# Editing a minibinder against an ArnR1-like winged helix protein

The target is an ArnR1-like winged helix-turn-helix domain-containing protein from a Nitrososphaerota archaeon.

Target sequence: MIRRSKLEVFMDIMKVVAEEREMRRTRIMYKANLAWKVLNEALDSMEKRGMLQSEETPSGVFVKLTPTGKEILDRFCEVESVFVERTDAAIQLMYPTTKMNALR

Starting binder: EEEEEEEEEEFTDEELEEMRRFARKMIRLLKEFGKRSGGKSAEAVDVLIEFIKEEDPKEWYRFYKRMIRRRRN

The two are predicted to dock like this:
Amino acid sequence: MIRRSKLEVFMDIMKVVAEEREMRRTRIMYKANLAWKVLNEALDSMEKRGMLQSEETPSGVFVKLTPTGKEILDRFCEVESVFVERTDAAIQLMYPTTKMNALR
Amino acid sequence: EEEEEEEEEEFTDEELEEMRRFARKMIRLLKEFGKRSGGKSAEAVDVLIEFIKEEDPKEWYRFYKRMIRRRRN
Repeated sequence: MIRRSKLEVFMDIMKVVAEEREMRRTRIMYKANLAWKVLNEALDSMEKRGMLQSEETPSGVFVKLTPTGKEILDRFCEVESVFVERTDAAIQLMYPTTKMNALR
Repeated sequence: EEEEEEEEEEFTDEELEEMRRFARKMIRLLKEFGKRSGGKSAEAVDVLIEFIKEEDPKEWYRFYKRMIRRRRN
């Protein structure tokens, strides 16, 4: 069984939904490899946070990223790239190590 | 399919400290990227930062370990 953090699940869902303008919940389930209950709980939480918007239509429920969700995904991917590629120069430009007090 | 390594669920004091440092680094980077992208992006980043602060530290450690293992030094 694959175990992902809530953040990972949220970002995986957002990455999948961003591939298309809007997406049915069942398609998201397949592409993100989630159980139906887990997917719906995540979508509900993300919608409450303003990341996604769901529309109920006679033909089904469709999900799309909100403008806020798109910005969140972009910023997270930028941070993710810094850690995945891991260069000291990139970290130093973004994160002065001697000023940690300000984050408290 | 198993893509994750099986890991111990216990954490040492050093590992917990690394988790906290990682979370602070992510928050600082998100704030910097949000500022560079404009005011609307800064507000959107606040939503993500709030989520990061609410997340279980164990979840952050798992995420952190995956990112570090993919890193090239």

Every structure here, and every gain, loss or tie, is computed rather than measured.

## F63K

What does F63K do in the binder's third helix? It is predicted to be harmful, and the starting design remains the incumbent. The phenylalanine rests against target E8 and F76, so a charged lysine may be a poor neighbor for the target's aromatic ring. That reading is tentative, because the variant cannot be reliably placed on the target.

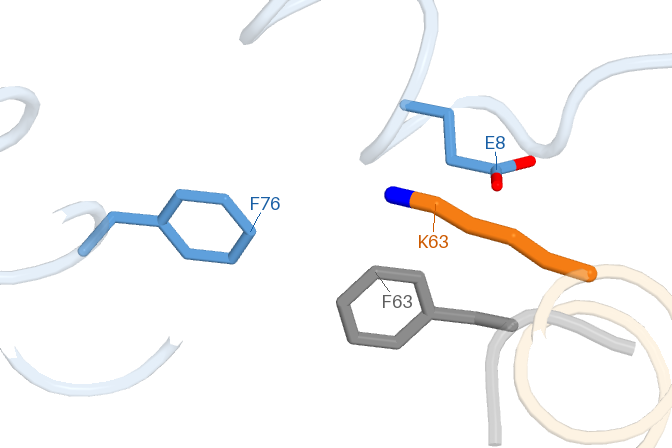
F63K laid onto the earlier pose beside target E8 and F76, with the old side chain gray, the new one orange and target residues blue. These views use one predicted model apiece and draw its polar contacts as dashes; a bond that most other predictions lack is treated as absent in the text.

## F22M

How does F22M fare in the first helix? The edit is predicted to be neutral and is not kept. Methionine touches target F83 just as phenylalanine does, suggesting that a flexible hydrophobic chain can stand in for the ring. Elsewhere, binder Y64 and I68 reach target F83 and V84, respectively, while binder W60 leaves target L7.

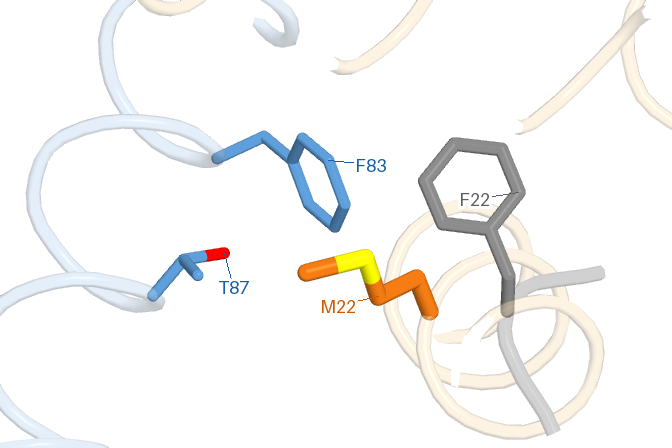
F22M with target F83 and T87.

## E1R, A44M and L48V

What happens with E1R at the N-terminus, plus A44M and L48V in the second helix? Together they are predicted to be deleterious and are dropped. In the incumbent, binder A44 sits against target E71 and I72, binder L48 meets target I72 and F76, and binder E1 has no lasting contact. Methionine might crowd its site and valine might leave a gap, but no trustworthy pose emerges to check either idea.

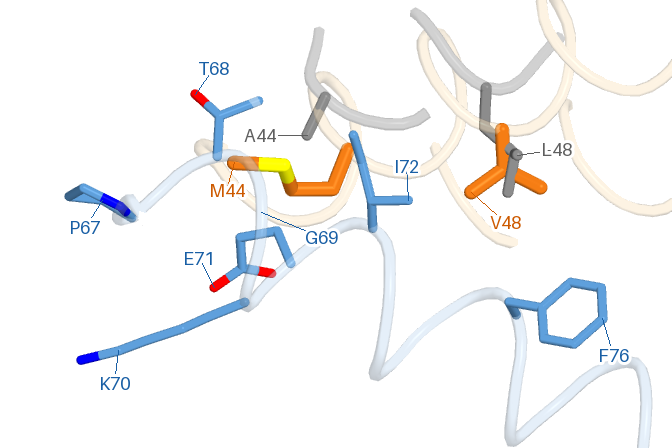
A44M and L48V laid onto the earlier pose, near target residues including E71, I72 and F76.

## K25H, L48N and W60N

What about one edit per helix: K25H, L48N and W60N? This design is predicted to be harmful, so the incumbent stays. Binder K25 only grazes target F83, but L48 covers target I72 and F76, and W60 lies against target L7. Polar asparagines plausibly suit those greasy surfaces poorly, although the variant's placement is too uncertain to show its contacts.

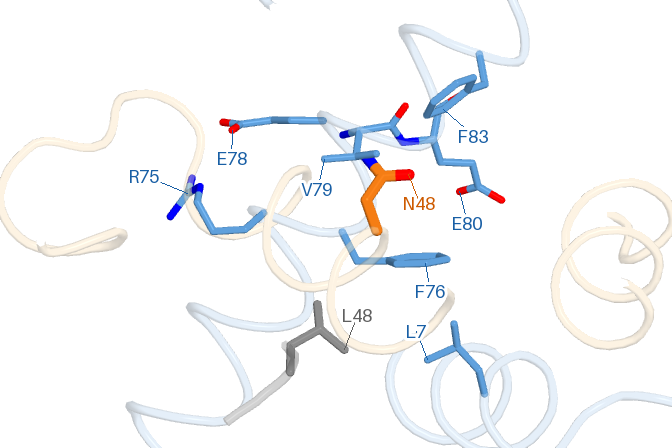
L48N laid onto the earlier pose, near target residues including L7, R75 and F76.

## V47I

Does V47I, one extra carbon in the second helix, make a difference? It is predicted to be beneficial, and this design becomes the incumbent. Both side chains touch target I72. Isoleucine keeps valine's branched shape while reaching farther, so it probably fills the same hydrophobic contact more snugly.

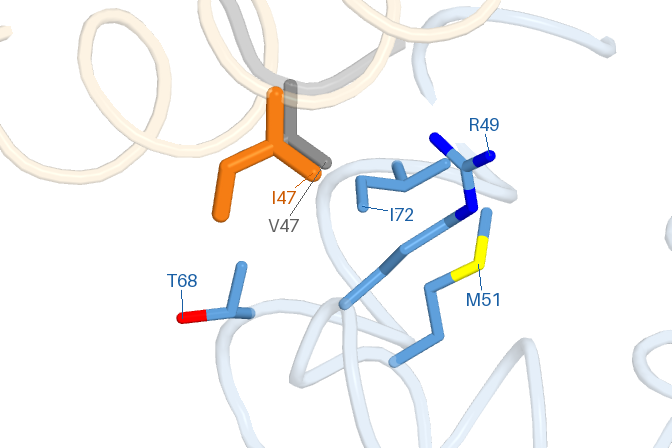
V47I with target R49, M51, T68 and I72.

## E7D, M26L and R71Y

How do the loop edits E7D and R71Y fare with M26L in the first helix? The combination is predicted to be deleterious and is discarded. Binder M26 spans target F76, V79 and F83, whereas leucine reaches only V79. Binder R71 touches target F83 and V84 and hydrogen-bonds to the F83 backbone; tyrosine keeps touching F83 but moves its bond and other contact to target R86. Either change could matter, while binder position 7 stays off the target.

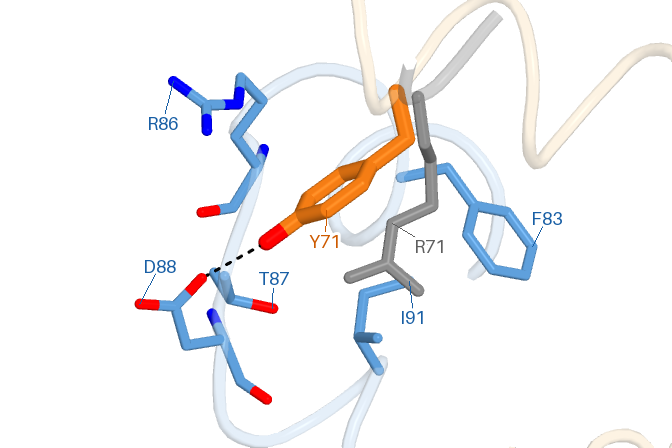
R71Y with target F83, R86, T87, D88 and I91, the old binder laid onto the new pose.

## K25M, F63L and I68R

What follows from K25M in the first helix, with F63L and I68R in the third? They are predicted to be helpful, and all three enter the incumbent.

Binder M25 keeps the lysine's contact with target F83 and adds D88 and I91. Binder R68, replacing an unengaged isoleucine, leans on target F83, hydrogen-bonds to the backbone of F83 and R86, and forms a salt bridge with D88. Binder L29 also reaches target Y95. These gains may outweigh the smaller footprint of binder L63, which keeps target E8 but gives up L7 and F76.

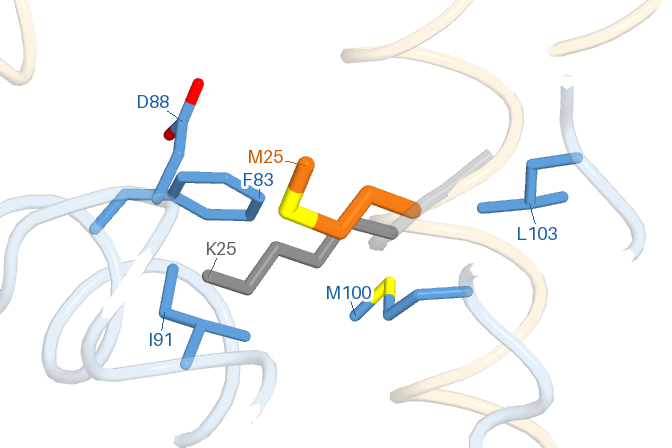
K25M near target F83, D88 and I91, the old binder laid onto the new pose.

## R24Y, L30Y and E54Y

Where do the tyrosines of R24Y, L30Y and E54Y lead? The prediction is that they are harmful, and none is kept. In the first helix, binder Y30 adds target F76 to leucine's contacts with R75 and V79, while position 24 remains unengaged. In the second, Y54 forfeits glutamate's salt bridge with target R49. The binder also moves, trading target I91 and Y95 for M94. Added bulk and lost charge are both plausible causes.

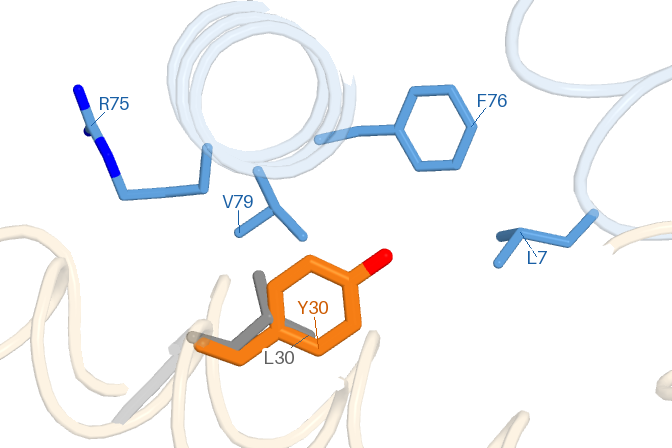
L30Y with target L7, R75, F76 and V79.

## G34S, R62E and R71V

What is the effect of G34S in the first helix, R62E in the third and R71V just beyond it? The set is predicted to be deleterious, leaving the incumbent unchanged. Binder E62 removes a positive charge near target R3 but forms no salt bridge, and S34 loses glycine's faint contact with target R75. Binder V71 touches target F83 and V84, yet its side chain cannot reproduce arginine's hydrogen bond to the V84 backbone. The binder settles differently, again exchanging contacts at target I91 and Y95 for others nearby.

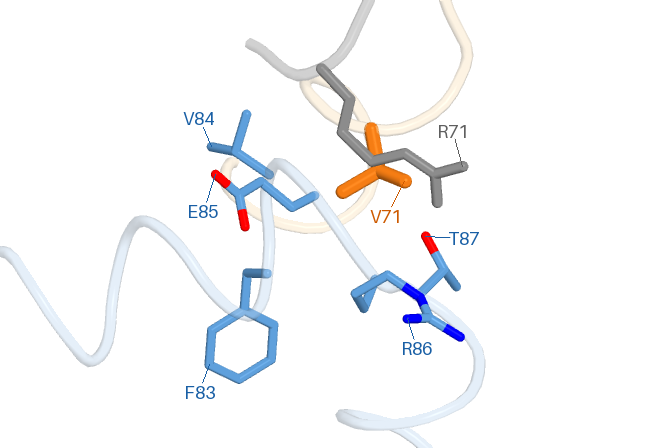
R71V beside the target stretch from F83 to T87.

## E43R, F51L and M67I

How do E43R and F51L in the second helix combine with M67I in the third? They are predicted to be beneficial, giving a new incumbent.

Binder E43 merely brushes target T68; the longer arginine rests on it and hydrogen-bonds to the target's R49 backbone. Binder L51 keeps target L7, F10 and R49 and swaps K6 for M51, while binder E54 gains a salt bridge with that K6. Binder I67 holds target E80 and F83 but lets go of F76, which binder L63 picks up. The added polar bonds may explain the gain, though no edit is tested alone.

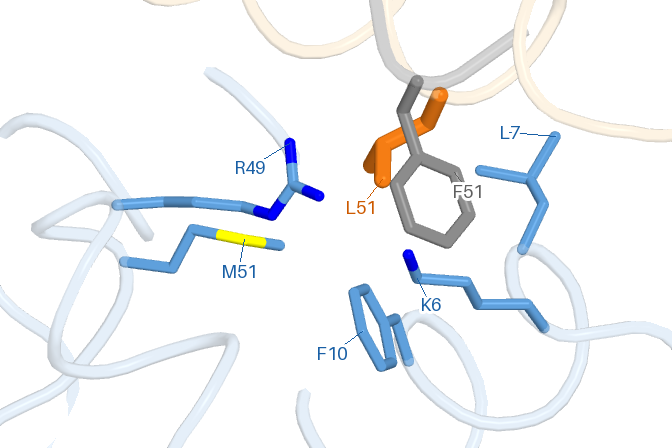
F51L with target K6, L7, F10, R49 and M51.

## E7D, M19G and L29I

What comes of E7D near the N-terminus, with M19G and L29I in the first helix? This design is predicted to be helpful and takes over as incumbent. Binder I29 retains target F83 and Y95 but loses V79 and V82. Binder D7 only skims target R3, and position 19 stays out of the interface. Elsewhere, binder E55 gains a hydrogen bond to target S5, and binder F33 and L48 reach target R75, while a few other contacts fade. These mixed changes offer no clear explanation.

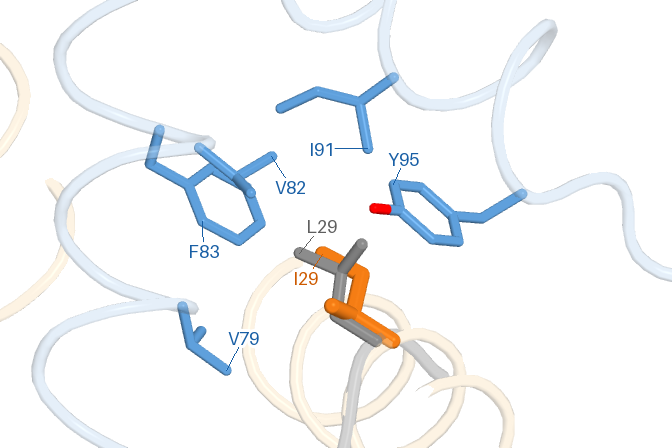
L29I with target V79, V82, F83, I91 and Y95.

## R72H

Does R72H, near the binder's C-terminus, matter? It is predicted to be harmless but brings no gain, so it is left out. Neither side chain engages the target, which probably explains the indifference.

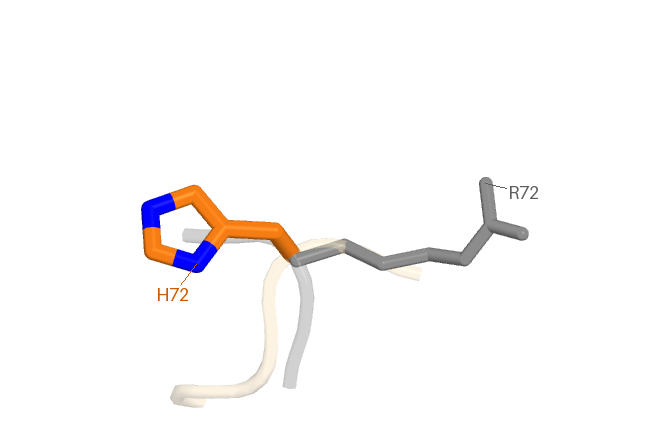
R72H, with no target residue close enough to draw.

## E55A, R68E and R71Y

What do E55A and R71Y in loops do alongside R68E in the third helix? They are predicted to be severely deleterious and are rejected. Binder A55 loses the hydrogen bonds to target S5 and the L7 backbone. Binder E68 loses all of arginine's contacts, including the salt bridge to target D88, whose charge it now shares. Binder Y71 still touches target V84, but the binder shifts and its first helix releases target I91, Y95 and P96. Any of the edits could contribute.

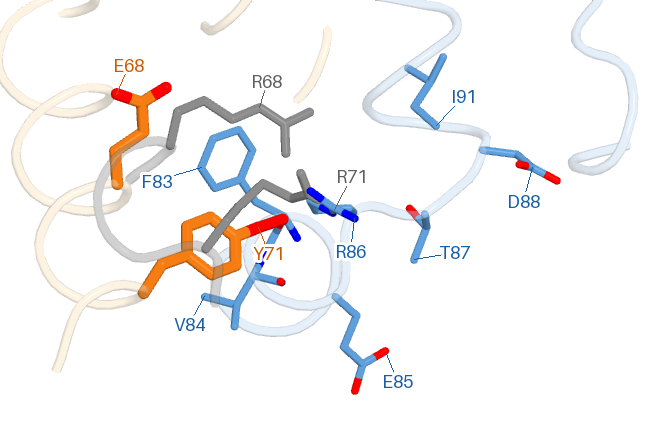
R71Y and R68E near target F83 through D88, and I91.

## R21Q

How does the first helix respond to R21Q? The edit is predicted to be neutral, and the incumbent stands. Glutamine gives up the salt bridge with target D88. That pairing appears dispensable, perhaps because binder R68 also pairs with the same aspartate.

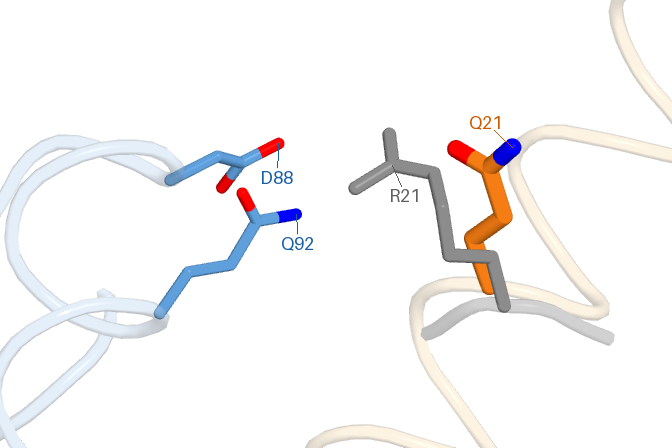
R21Q with target D88 and Q92.

## R71Y

What does R71Y do alone? It is predicted to be very harmful and is not adopted. The side chain moves from target V84 to T87. Although binder S41 gains a hydrogen bond to target E71, binder M25, R28 and I29 lose target I91, the P96 backbone and Y95, respectively.

The same losses accompany E55A, R68E and R71Y together, so the tyrosine could account for much of that result. Since the R71V design also loses I91 and Y95, arginine may help hold this part of the target in place.

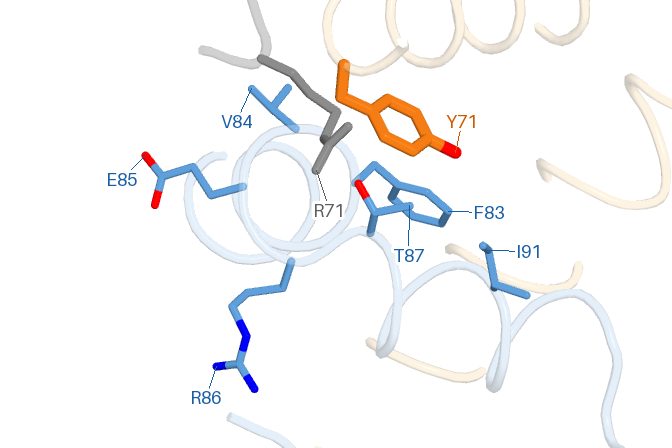
R71Y near target F83 through T87, and I91.

## A23R, F33I and A44V

How do A23R and F33I in the first helix work with A44V in the second? The trio is predicted to be deleterious and is set aside. Binder F33 covers target R75, E78 and V79, but isoleucine reaches only E78. Binder V44 keeps alanine's partners, target E71 and I72, and position 23 remains unengaged. Binder L30 and S41 lose target R75, and binder R43 loses target T68, hinting at a looser fit nearby.

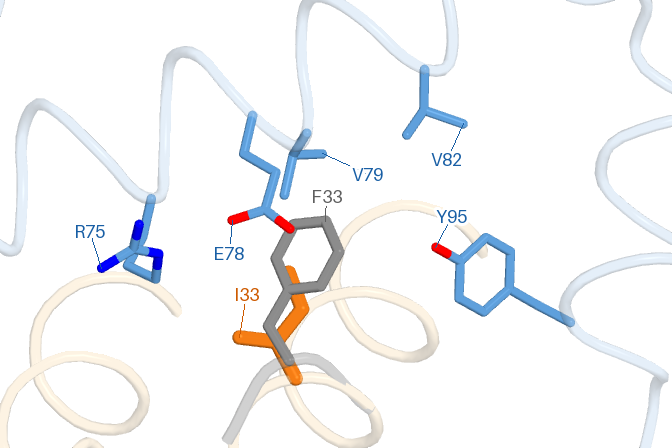
F33I, made with A23R and A44V, beside target R75, E78, V79, V82 and Y95.

## E10V, F33I and K65R

And if F33I comes with E10V in a loop and K65R in the third helix? This time the design is predicted to be neutral, and the incumbent is retained. Binder I33 again touches only target E78, and hydrogen bonds to target R75 and the P96 backbone disappear. Binder positions 10 and 65 stay off the target. F33I thus seems tolerable, which points toward A44V or A23R in the previous design.

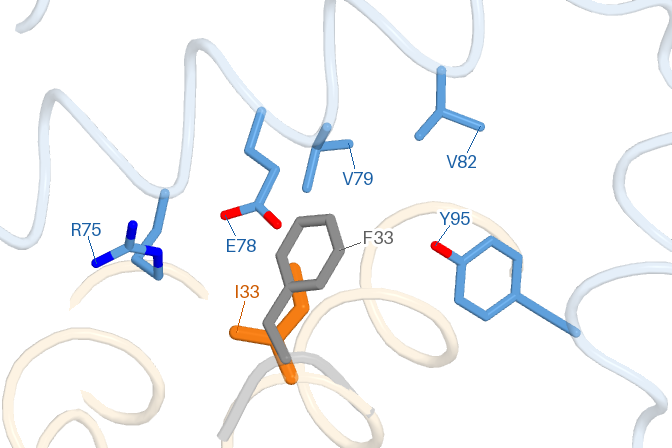
F33I, made with E10V and K65R, beside target R75, E78, V79, V82 and Y95.

## A44L, V45T and R68A

What results from A44L and V45T in the second helix, with R68A in the third? They are predicted to be strongly harmful and are not carried forward. Binder L44 keeps target E71 but swaps I72 for T68, which binder R43 loses. T45 drops valine's slight contact with target R75. Binder A68 abandons arginine's whole network, though binder R71 takes over bonds to target D88 and the F83 backbone. Crowding at position 44 and the missing arginine may both contribute.

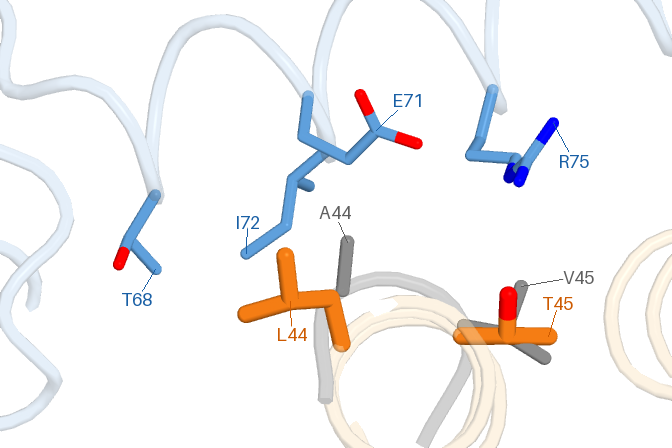
A44L and V45T with target T68, E71, I72 and R75.

## What this target wants from a binder

The best design is the incumbent established by E7D, M19G and L29I. It also carries V47I, K25M, F63L, I68R, E43R, F51L and M67I, and is predicted to be far better than the start.

Final binder: EEEEEEDEEEFTDEELEEGRRFARMMIRILKEFGKRSGGKSARAVDILIELIKEEDPKEWYRLYKRIRRRRRN

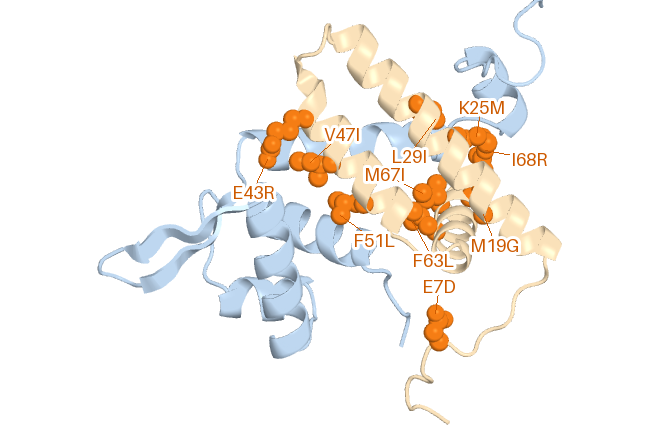
The final complex, with the target pale blue, the binder pale orange and side chains that differ from the start as orange spheres.

The predictions favor hydrophobic coverage of the target helix bearing I72, F76, V79 and F83. Binder I47 and L48 cover I72, while F22, M26, L30 and I67 gather around V79 and F83. Binder M25 and I29 extend the surface to target I91 and Y95, and binder L51 meets target L7, F10 and M51. Among the retained edits, only V47I has its benefit isolated.

Around that core, the predictions favor long polar side chains. Binder R68 pairs with target D88 and the nearby backbone, R43 reaches the target's R49 backbone, E54 pairs with target K6 and R49, and E55 bonds to target S5 and L7. Arginine is also preferred at binder position 71, whereas positions 21, 22, 33 and 72 tolerate the replacements tried.

The clearest thing to avoid is tyrosine at binder position 71, followed by lysine at 63. Designs that enlarge binder A44, replace L48 with something smaller or polar, or remove R68 also fare worse in the predictions, though always alongside other edits.